Scientist: The target is an Hpt protein from Alphaproteobacteria, with the sequence: MRGSNHAKLFEERDVSVGPTPVDLKHLSRQTMGDQALALEVLGMFRRQTEGLGERIRTSDLQSRREMAHALVGSARGVGAMEIAACAAGIEKEPADEESIMRLVSLIHEANEFISELS

The starting minibinder is: MSEKERVEKILEVIFKLPIKRAELAKKLAEEIEKNELSEEEIRLAIKKMLKNGISKNRIAVGFGFGSDEKIQEKAEKILKEIEKE

Backbone model:
């Protein structure tokens, strides 16, 4: 989205009221309104979550807990609140395969959303 | 091993990683949590990050991603104290 007049992440008129994979108001608060820092954060999240659902699915239960725990923090930081909630559930019940498959879907949705912003 | 030596050893490893800016701070925060560094050790590490050109805001954001709330609160306190110096 380079060079677009609508490249600004935090325009208040464009912030959707409905559920979005990433809460941009939250992200703006976390990055002190610094758009370059927000993009840096989104990039860190995309790199962290690349392939993460598959890694969680194929790991033992203790590894699942550890990866889910780390994801909760990162997801809350970026404003991906559905991912954070799903990951917290997996941390508590790491054998729940349905939650892991939901996490894979949520990650895909969030990363598609992020790709449309940059 | 002294507090300073422990911090320097951790930072030596971190600064060799192919990562930058806020991601370096995130990695530092992860190591702080894993190794249970003291507030004094955290302060030394943050000062070194600043000297390496990593901005206050990127340090705060990196700690928000890499550590729990307890460590995040310590980092915010330390950053405010350094600002007053």
């Amino acid at each position: 989205m380079r060079g677009s007049n609508h490249a600004k992440l935090f325009e208040e008129r464009d912030v959707s009221v409905g559920p979005t994979p990433v809460d941009l108001k939250h992200l703006s608060r976390q990055t002190m309104g610094d758009q370059a820092l927000a993009l840096e954060v989104l990039g860190m999240f995309r790199r962290q979550t690349e392939g993460l659902g598959e890694r969680i699915r194929t790991s033992d239960l203790q590894s699942r807990r550890e990866m889910a725990h780390a994801l909760v923090g990162s997801a809350r930081g970026v404003g991906a609140m559905e991912i954070a909630a799903c990951a917290a559930g997996i941390e508590k019940e790491p054998a729940d395969e349905e939650s892991i498959m939901r996490l894979v879907s949520l990650i895909h949705e969030a990363n598609e959303f992020i790709s449309e912003l940059s | 091993m002294s507090e300073k030596e422990r911090v320097e050893k951790i930072l030596e490893v971190i600064f060799k990683l192919p990562i930058k800016r806020a991601e370096l701070a995130k990695k530092l925060a992860e190591e702080i949590e894993k190794n249970e560094l003291s507030e004094e050790e955290i302060r030394l590490a943050i000062k070194k990050m600043l000297k390496n050109g990593i901005s206050k805001n990127r340090i705060a954001v990196g700690f928000g991603f890499g550590s729990d709330e307890k460590i995040q609160e310590k980092a915010e306190k330390i950053l405010k104290e350094i600002e007053k110096e």

All structures and binding outcomes here are predictions drawn from modelled interfaces, not measurements.

What happens with A22->V/F65->E in the binder?

Colleague: A22, on binder helix 2, touches target M44 and hydrogen-bonds through its backbone to target E40. F65, on helix 4, rests against target V41, S74, G77 and V78. Predicted binding is reduced, and no reliable pose emerges. A charge probably suits that largely nonpolar patch poorly, though valine may contribute. The starting design remains the baseline.

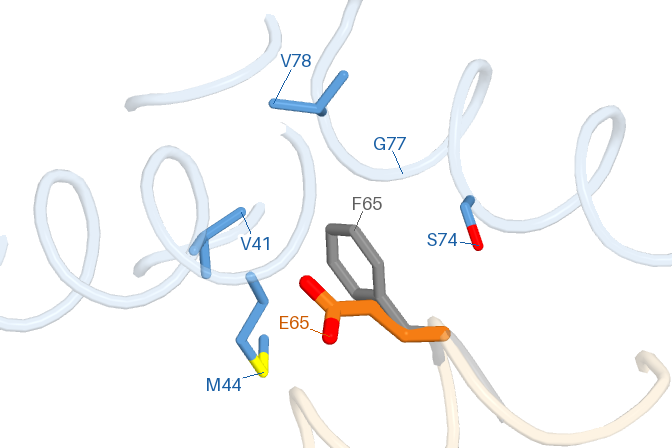
Binder F65->E is overlaid on the baseline pose near target V41, S74 and V78, with the old side chain gray, the new one orange and target residues blue. These views use one predicted model apiece and draw its polar contacts as dashes; the text follows the consensus of the predictions, so the two can differ.

Scientist: What about E23->I/V61->S?

Colleague: Binder E23 touches target M44 and forms a salt bridge with target R47, while binder V61 meets target L37. The modelled interaction gets weaker. The binder's placement is uncertain, but losing either the charge pair or valine's hydrophobic contact could explain it.

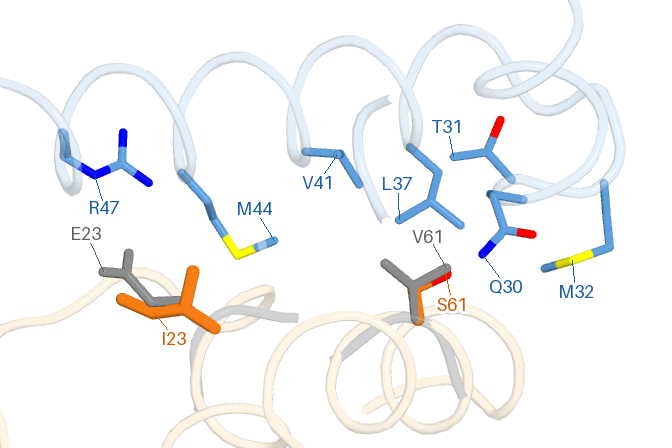
Binder E23->I/V61->S is overlaid on the baseline pose near target L37, M44 and R47.

Scientist: And A22->L/K26->Q?

Colleague: Both original residues touch target M44, and A22 has its backbone bond to target E40. Predicted affinity increases, making this the baseline. L22 lies against target E40, V41 and M44, and Q26 hydrogen-bonds to target Q48. Broader hydrophobic coverage and a matched pair of amides could each help, but their contributions aren't separated.

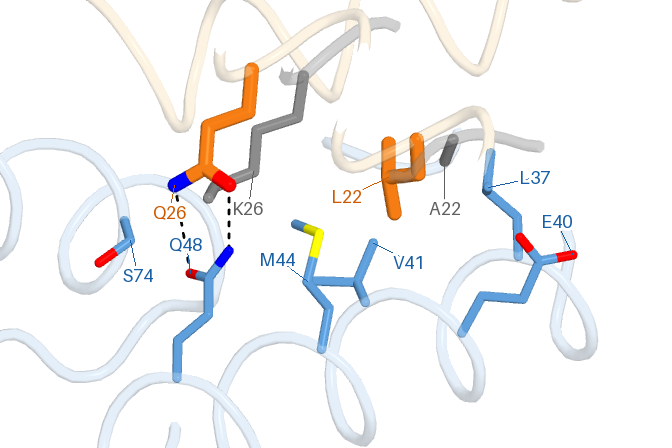
Binder A22->L/K26->Q is shown with target E40, V41, M44 and Q48.

Scientist: From there, what does L22->Y/E23->D do?

Colleague: L22 covers target E40, V41 and M44, and E23 reaches target M44 and R47. Predicted binding is greatly reduced, with no dependable pose. Tyrosine may be too bulky, or aspartate too short to hold the salt bridge despite keeping the charge.

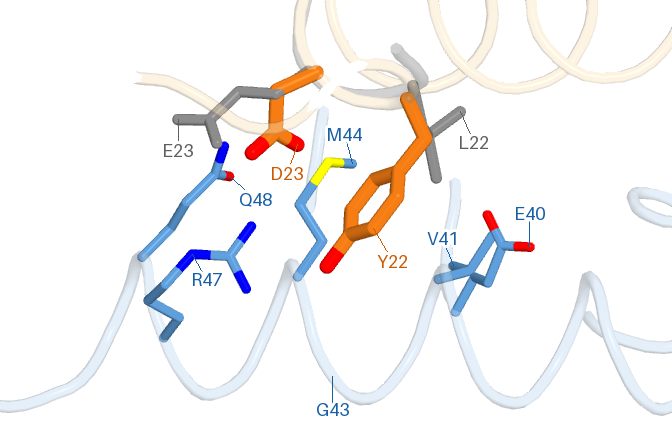
Binder L22->Y/E23->D is overlaid on the baseline pose near target E40, M44 and R47.

Scientist: Binder N57, on helix 4, touches M32 in a target loop. How does N57->I fare?

Colleague: Predicted binding is essentially unchanged, so the baseline keeps asparagine. Isoleucine contacts target M32 and L37, but binder V61 loses a contact with target T31. The gain and loss may cancel.

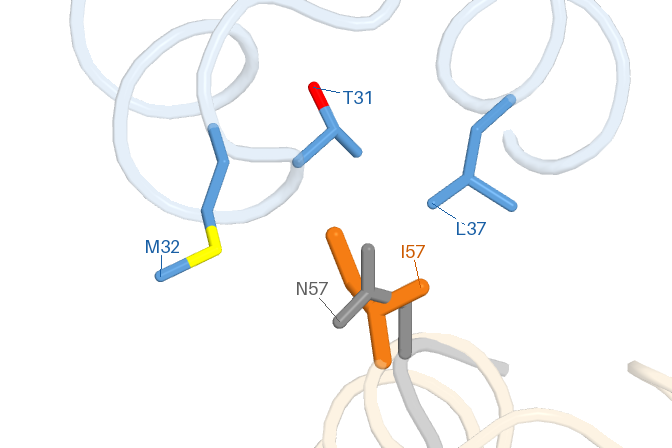
Binder N57->I is shown with target T31, M32 and L37.

Scientist: What comes of A29->V/R58->E?

Colleague: A29, on helix 2, has no consistent target contact. R58, on helix 4, leans on target L37 and forms a salt bridge with target E40. Predicted affinity decreases, and the pose is unresolved. The charge reversal plausibly turns attraction to E40 into repulsion, although an effect of valine can't be excluded.

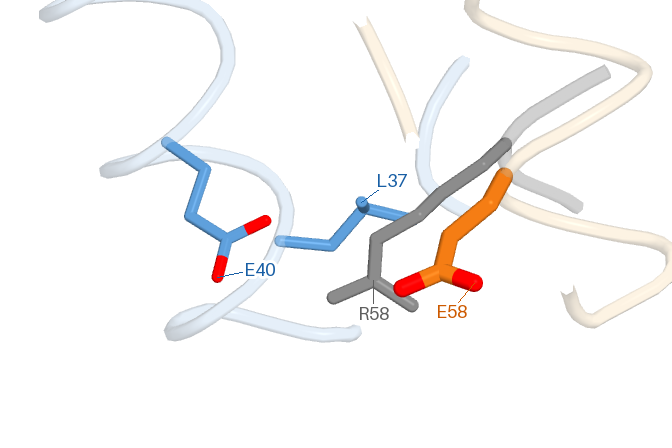
Binder R58->E appears beside target L37 and E40.

Scientist: Suppose the only replacement is L22->G?

Colleague: That removes the side chain covering target E40, V41 and M44. The modelled interaction gets much weaker, leaving no trustworthy pose. Glycine offers almost no packing surface and tends to destabilize helices, so leucine probably supports the interface, the helix or both.

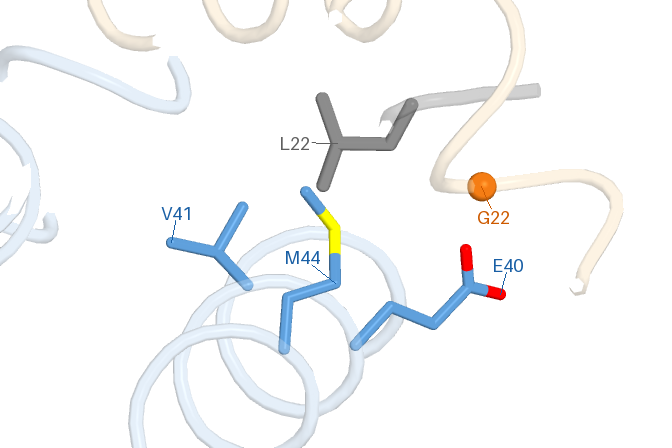
Binder L22->G is shown with target E40, V41 and M44.

Scientist: How about E23->P/Q26->I?

Colleague: E23 contacts target M44 and R47, and Q26 hydrogen-bonds to target Q48. Predicted affinity decreases sharply, and the new contacts can't be assigned. Neither replacement can keep those polar side-chain interactions, and proline may also distort helix 2.

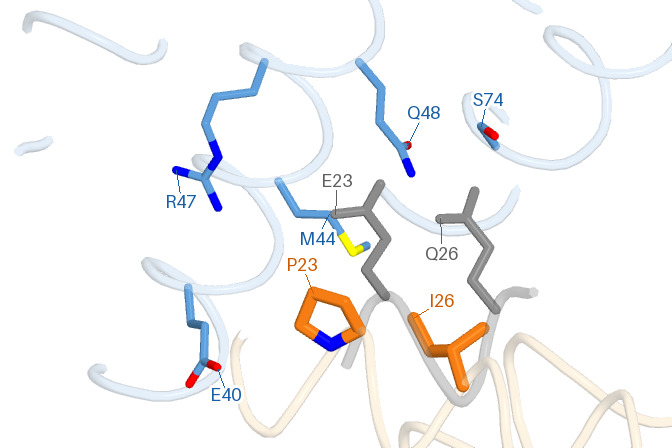
Binder E23->P/Q26->I appears with target M44, R47 and Q48.

Scientist: And the design with L22->F/F65->L?

Colleague: L22 meets target E40, V41 and M44, while F65 in this baseline spans target V41, M44, F45, S74, G77 and V78. Predicted binding is reduced, without a settled pose. Both positions stay hydrophobic, which suggests that shape matters at one or both.

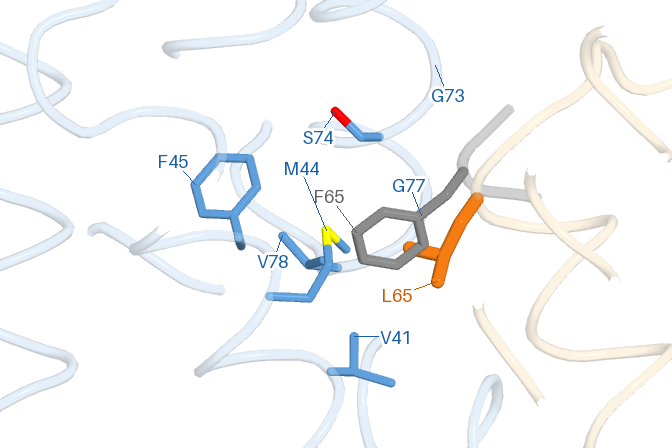
Binder F65->L is shown among target V41, M44, F45, S74 and V78.

Scientist: What does F65->M do on its own?

Colleague: It replaces the ring on that same target patch, around V41, M44 and S74. The modelled interaction gets much stronger, and this design becomes the baseline. M65 nestles against those residues, and its backbone hydrogen-bonds to the backbone of target S74. The flexible, unbranched side chain may let the main chains approach more closely, even though it touches less of the patch.

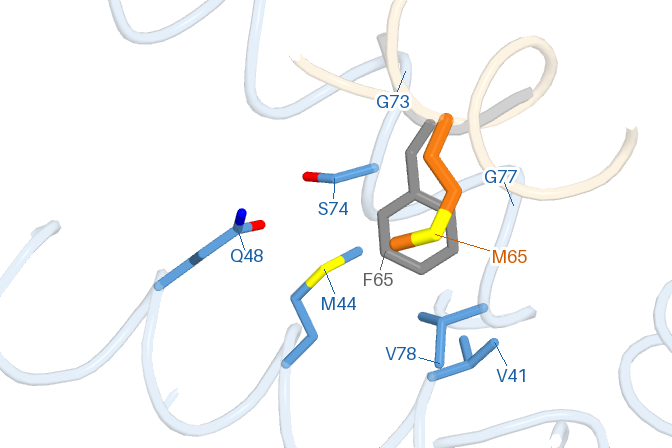
Binder F65->M is shown with target V41, M44 and S74.

Scientist: With methionine in place, what about N57->Y, at the contact with target M32?

Colleague: Predicted affinity decreases greatly. Tyrosine still touches target M32, so the contacts alone don't explain the loss. A large, rigid ring may fit poorly beside that loop.

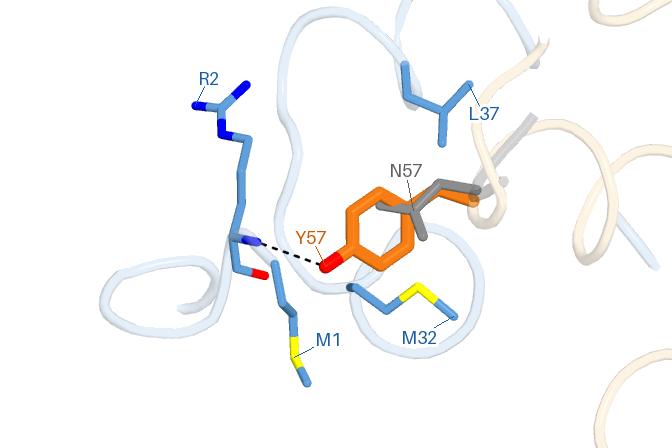
Binder N57->Y appears with target M1, R2, M32 and L37.

Scientist: And N57->W, replacing the same asparagine next to target M32?

Colleague: Predicted binding is greatly reduced, and the binder has no well-defined placement. Taken with tyrosine, and with isoleucine being tolerated earlier, this suggests the difficulty is aromatic bulk more than hydrophobicity.

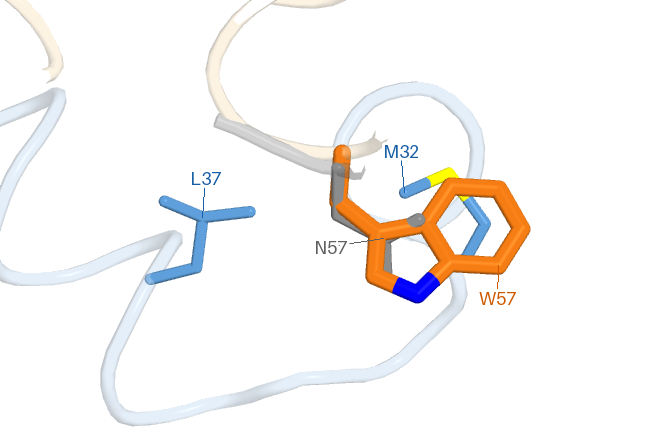
Binder N57->W is shown beside target M32 and L37.

Scientist: What happens with G64->A?

Colleague: G64, on binder helix 4, only grazes target G73. Predicted binding is improved, and alanine joins the baseline. A64 contacts target Q30, and neighboring binder M65 gains a contact with target G77. The methyl group probably fills a small gap and may also steady the helix.

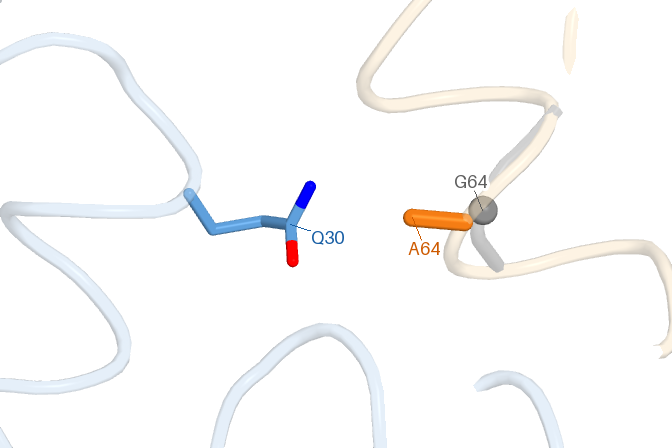
Binder G64->A is shown with target Q30.

Scientist: How does Q26->T/A64->Y compare?

Colleague: Q26 hydrogen-bonds to target Q48, and A64 sits against target Q30. The modelled interaction gets far weaker. T26 touches target M44 instead, while Y64 hydrogen-bonds to target H26 and contacts target Q30, R76 and G77. Binder L22 picks up target L37, but binder M65 loses its backbone bond to target S74. The added contacts apparently don't compensate for the lost hydrogen bonds, and either replacement could be responsible.

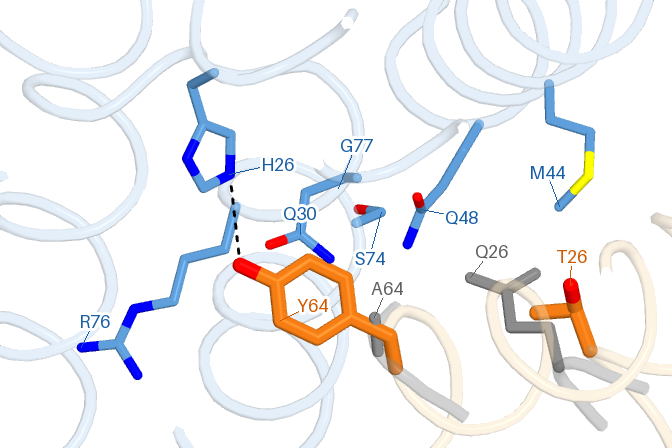
Binder Q26->T/A64->Y appears with target H26, Q30, M44, Q48 and R76.

Scientist: What about E23->R/N57->W?

Colleague: In this baseline, E23 touches target M44, pairs with target R47 and hydrogen-bonds to target Q48. N57 still meets target M32. Predicted affinity decreases steeply, with no reliable pose. Arginine could repel R47, but tryptophan alone already causes a large loss, so arginine's share is unclear.

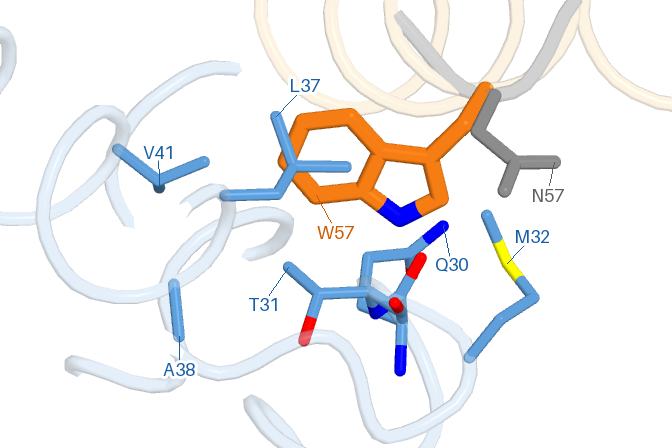
Binder N57->W is overlaid on the baseline pose near target T31, M32 and L37.

Scientist: Binder S67 lies in a loop and makes no persistent target contact. What does S67->E do?

Colleague: Predicted binding is greatly reduced. E67 touches target H69 and V72 and makes a backbone hydrogen bond with target R76, while binder A64 loses target Q30. Engaging the loop may shift the end of helix 4, though these contacts don't fully account for so large a loss.

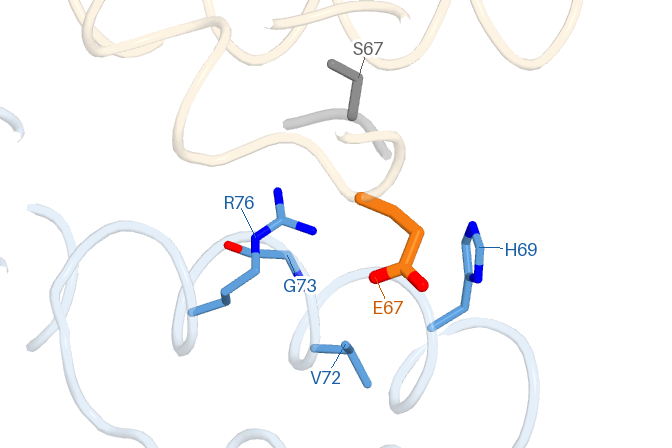
Binder S67->E is shown with target H69, V72 and R76.

Scientist: And E23->A/V61->L?

Colleague: E23 engages target M44, R47 and Q48, and V61 rests on target T31. The modelled interaction becomes much weaker. A23 keeps only the M44 contact, and L61 meets target L37 instead. Binder Q26 gains a hydrogen bond to target S74, but binder A64 loses target Q30. Both the loss of glutamate's polar links and a shift caused by the larger leucine are plausible causes.

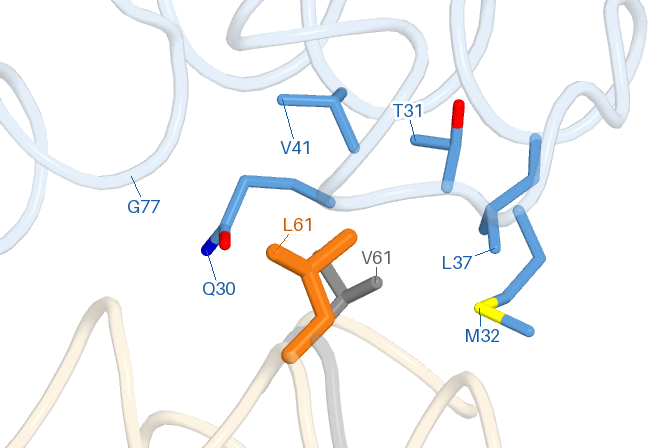
Binder V61->L appears with target Q30, T31 and L37.

Scientist: Binder E33, on helix 2, hydrogen-bonds to target H69. How does E33->R fare?

Colleague: Predicted affinity decreases, so glutamate stays. Arginine also hydrogen-bonds to H69, so the contacts offer no clear explanation. Its length or positive charge may suit that site less well.

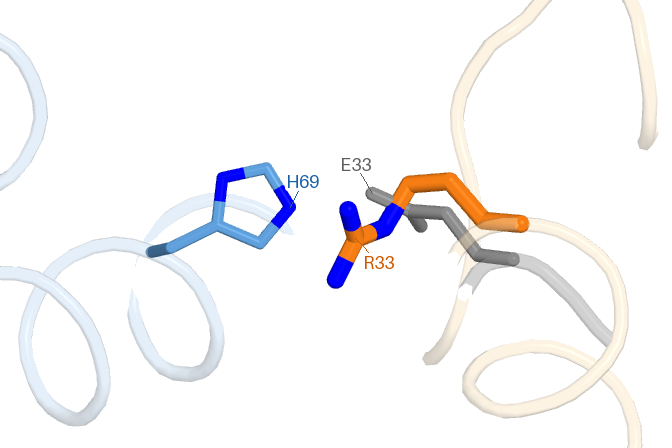
Binder E33->R is shown beside target H69.

Scientist: Which design is best overall?

Colleague: The one carrying A22->L/K26->Q/G64->A/F65->M. Its predicted binding is greatly improved over the start, and its interface is modelled with confidence. Its sequence is: MSEKERVEKILEVIFKLPIKRLELAQKLAEEIEKNELSEEEIRLAIKKMLKNGISKNRIAVGFAMGSDEKIQEKAEKILKEIEKE

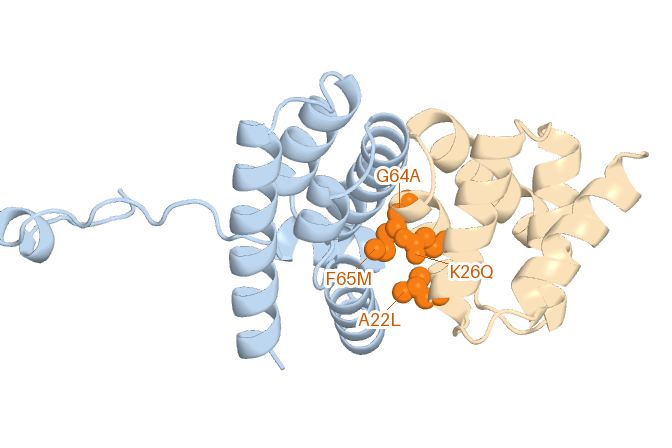
The whole final complex shows the target in pale blue and the binder in pale orange, with side chains that differ from the start as orange spheres.

Scientist: So what does this target want from a binder?

Colleague: The predictions favor a hydrophobic center on target V41 and M44, supplied by leucine at binder position 22 and methionine at 65, with a backbone hydrogen bond from M65 to target S74. Around it they favor matched polar partners: binder E23 with target R47 and Q48, binder Q26 with target Q48, binder R58 with target E40, and binder E33 with target H69. Along helix 4, modest side chains suit the target's Q30 to M32 stretch: alanine at 64, valine at 61, and asparagine or isoleucine at 57. The preferences at 23, 26, 58 and 61 are less certain, because they rest on paired replacements.

The predictions disfavor glycine at binder position 22, large aromatics at 57, arginine at 33 and glutamate at 67. More tentatively, they argue against aromatics at 22 or 64, a negative charge at 65, and breaking the salt bridges. Extra contacts don't reliably raise predicted affinity when existing ones are lost in exchange.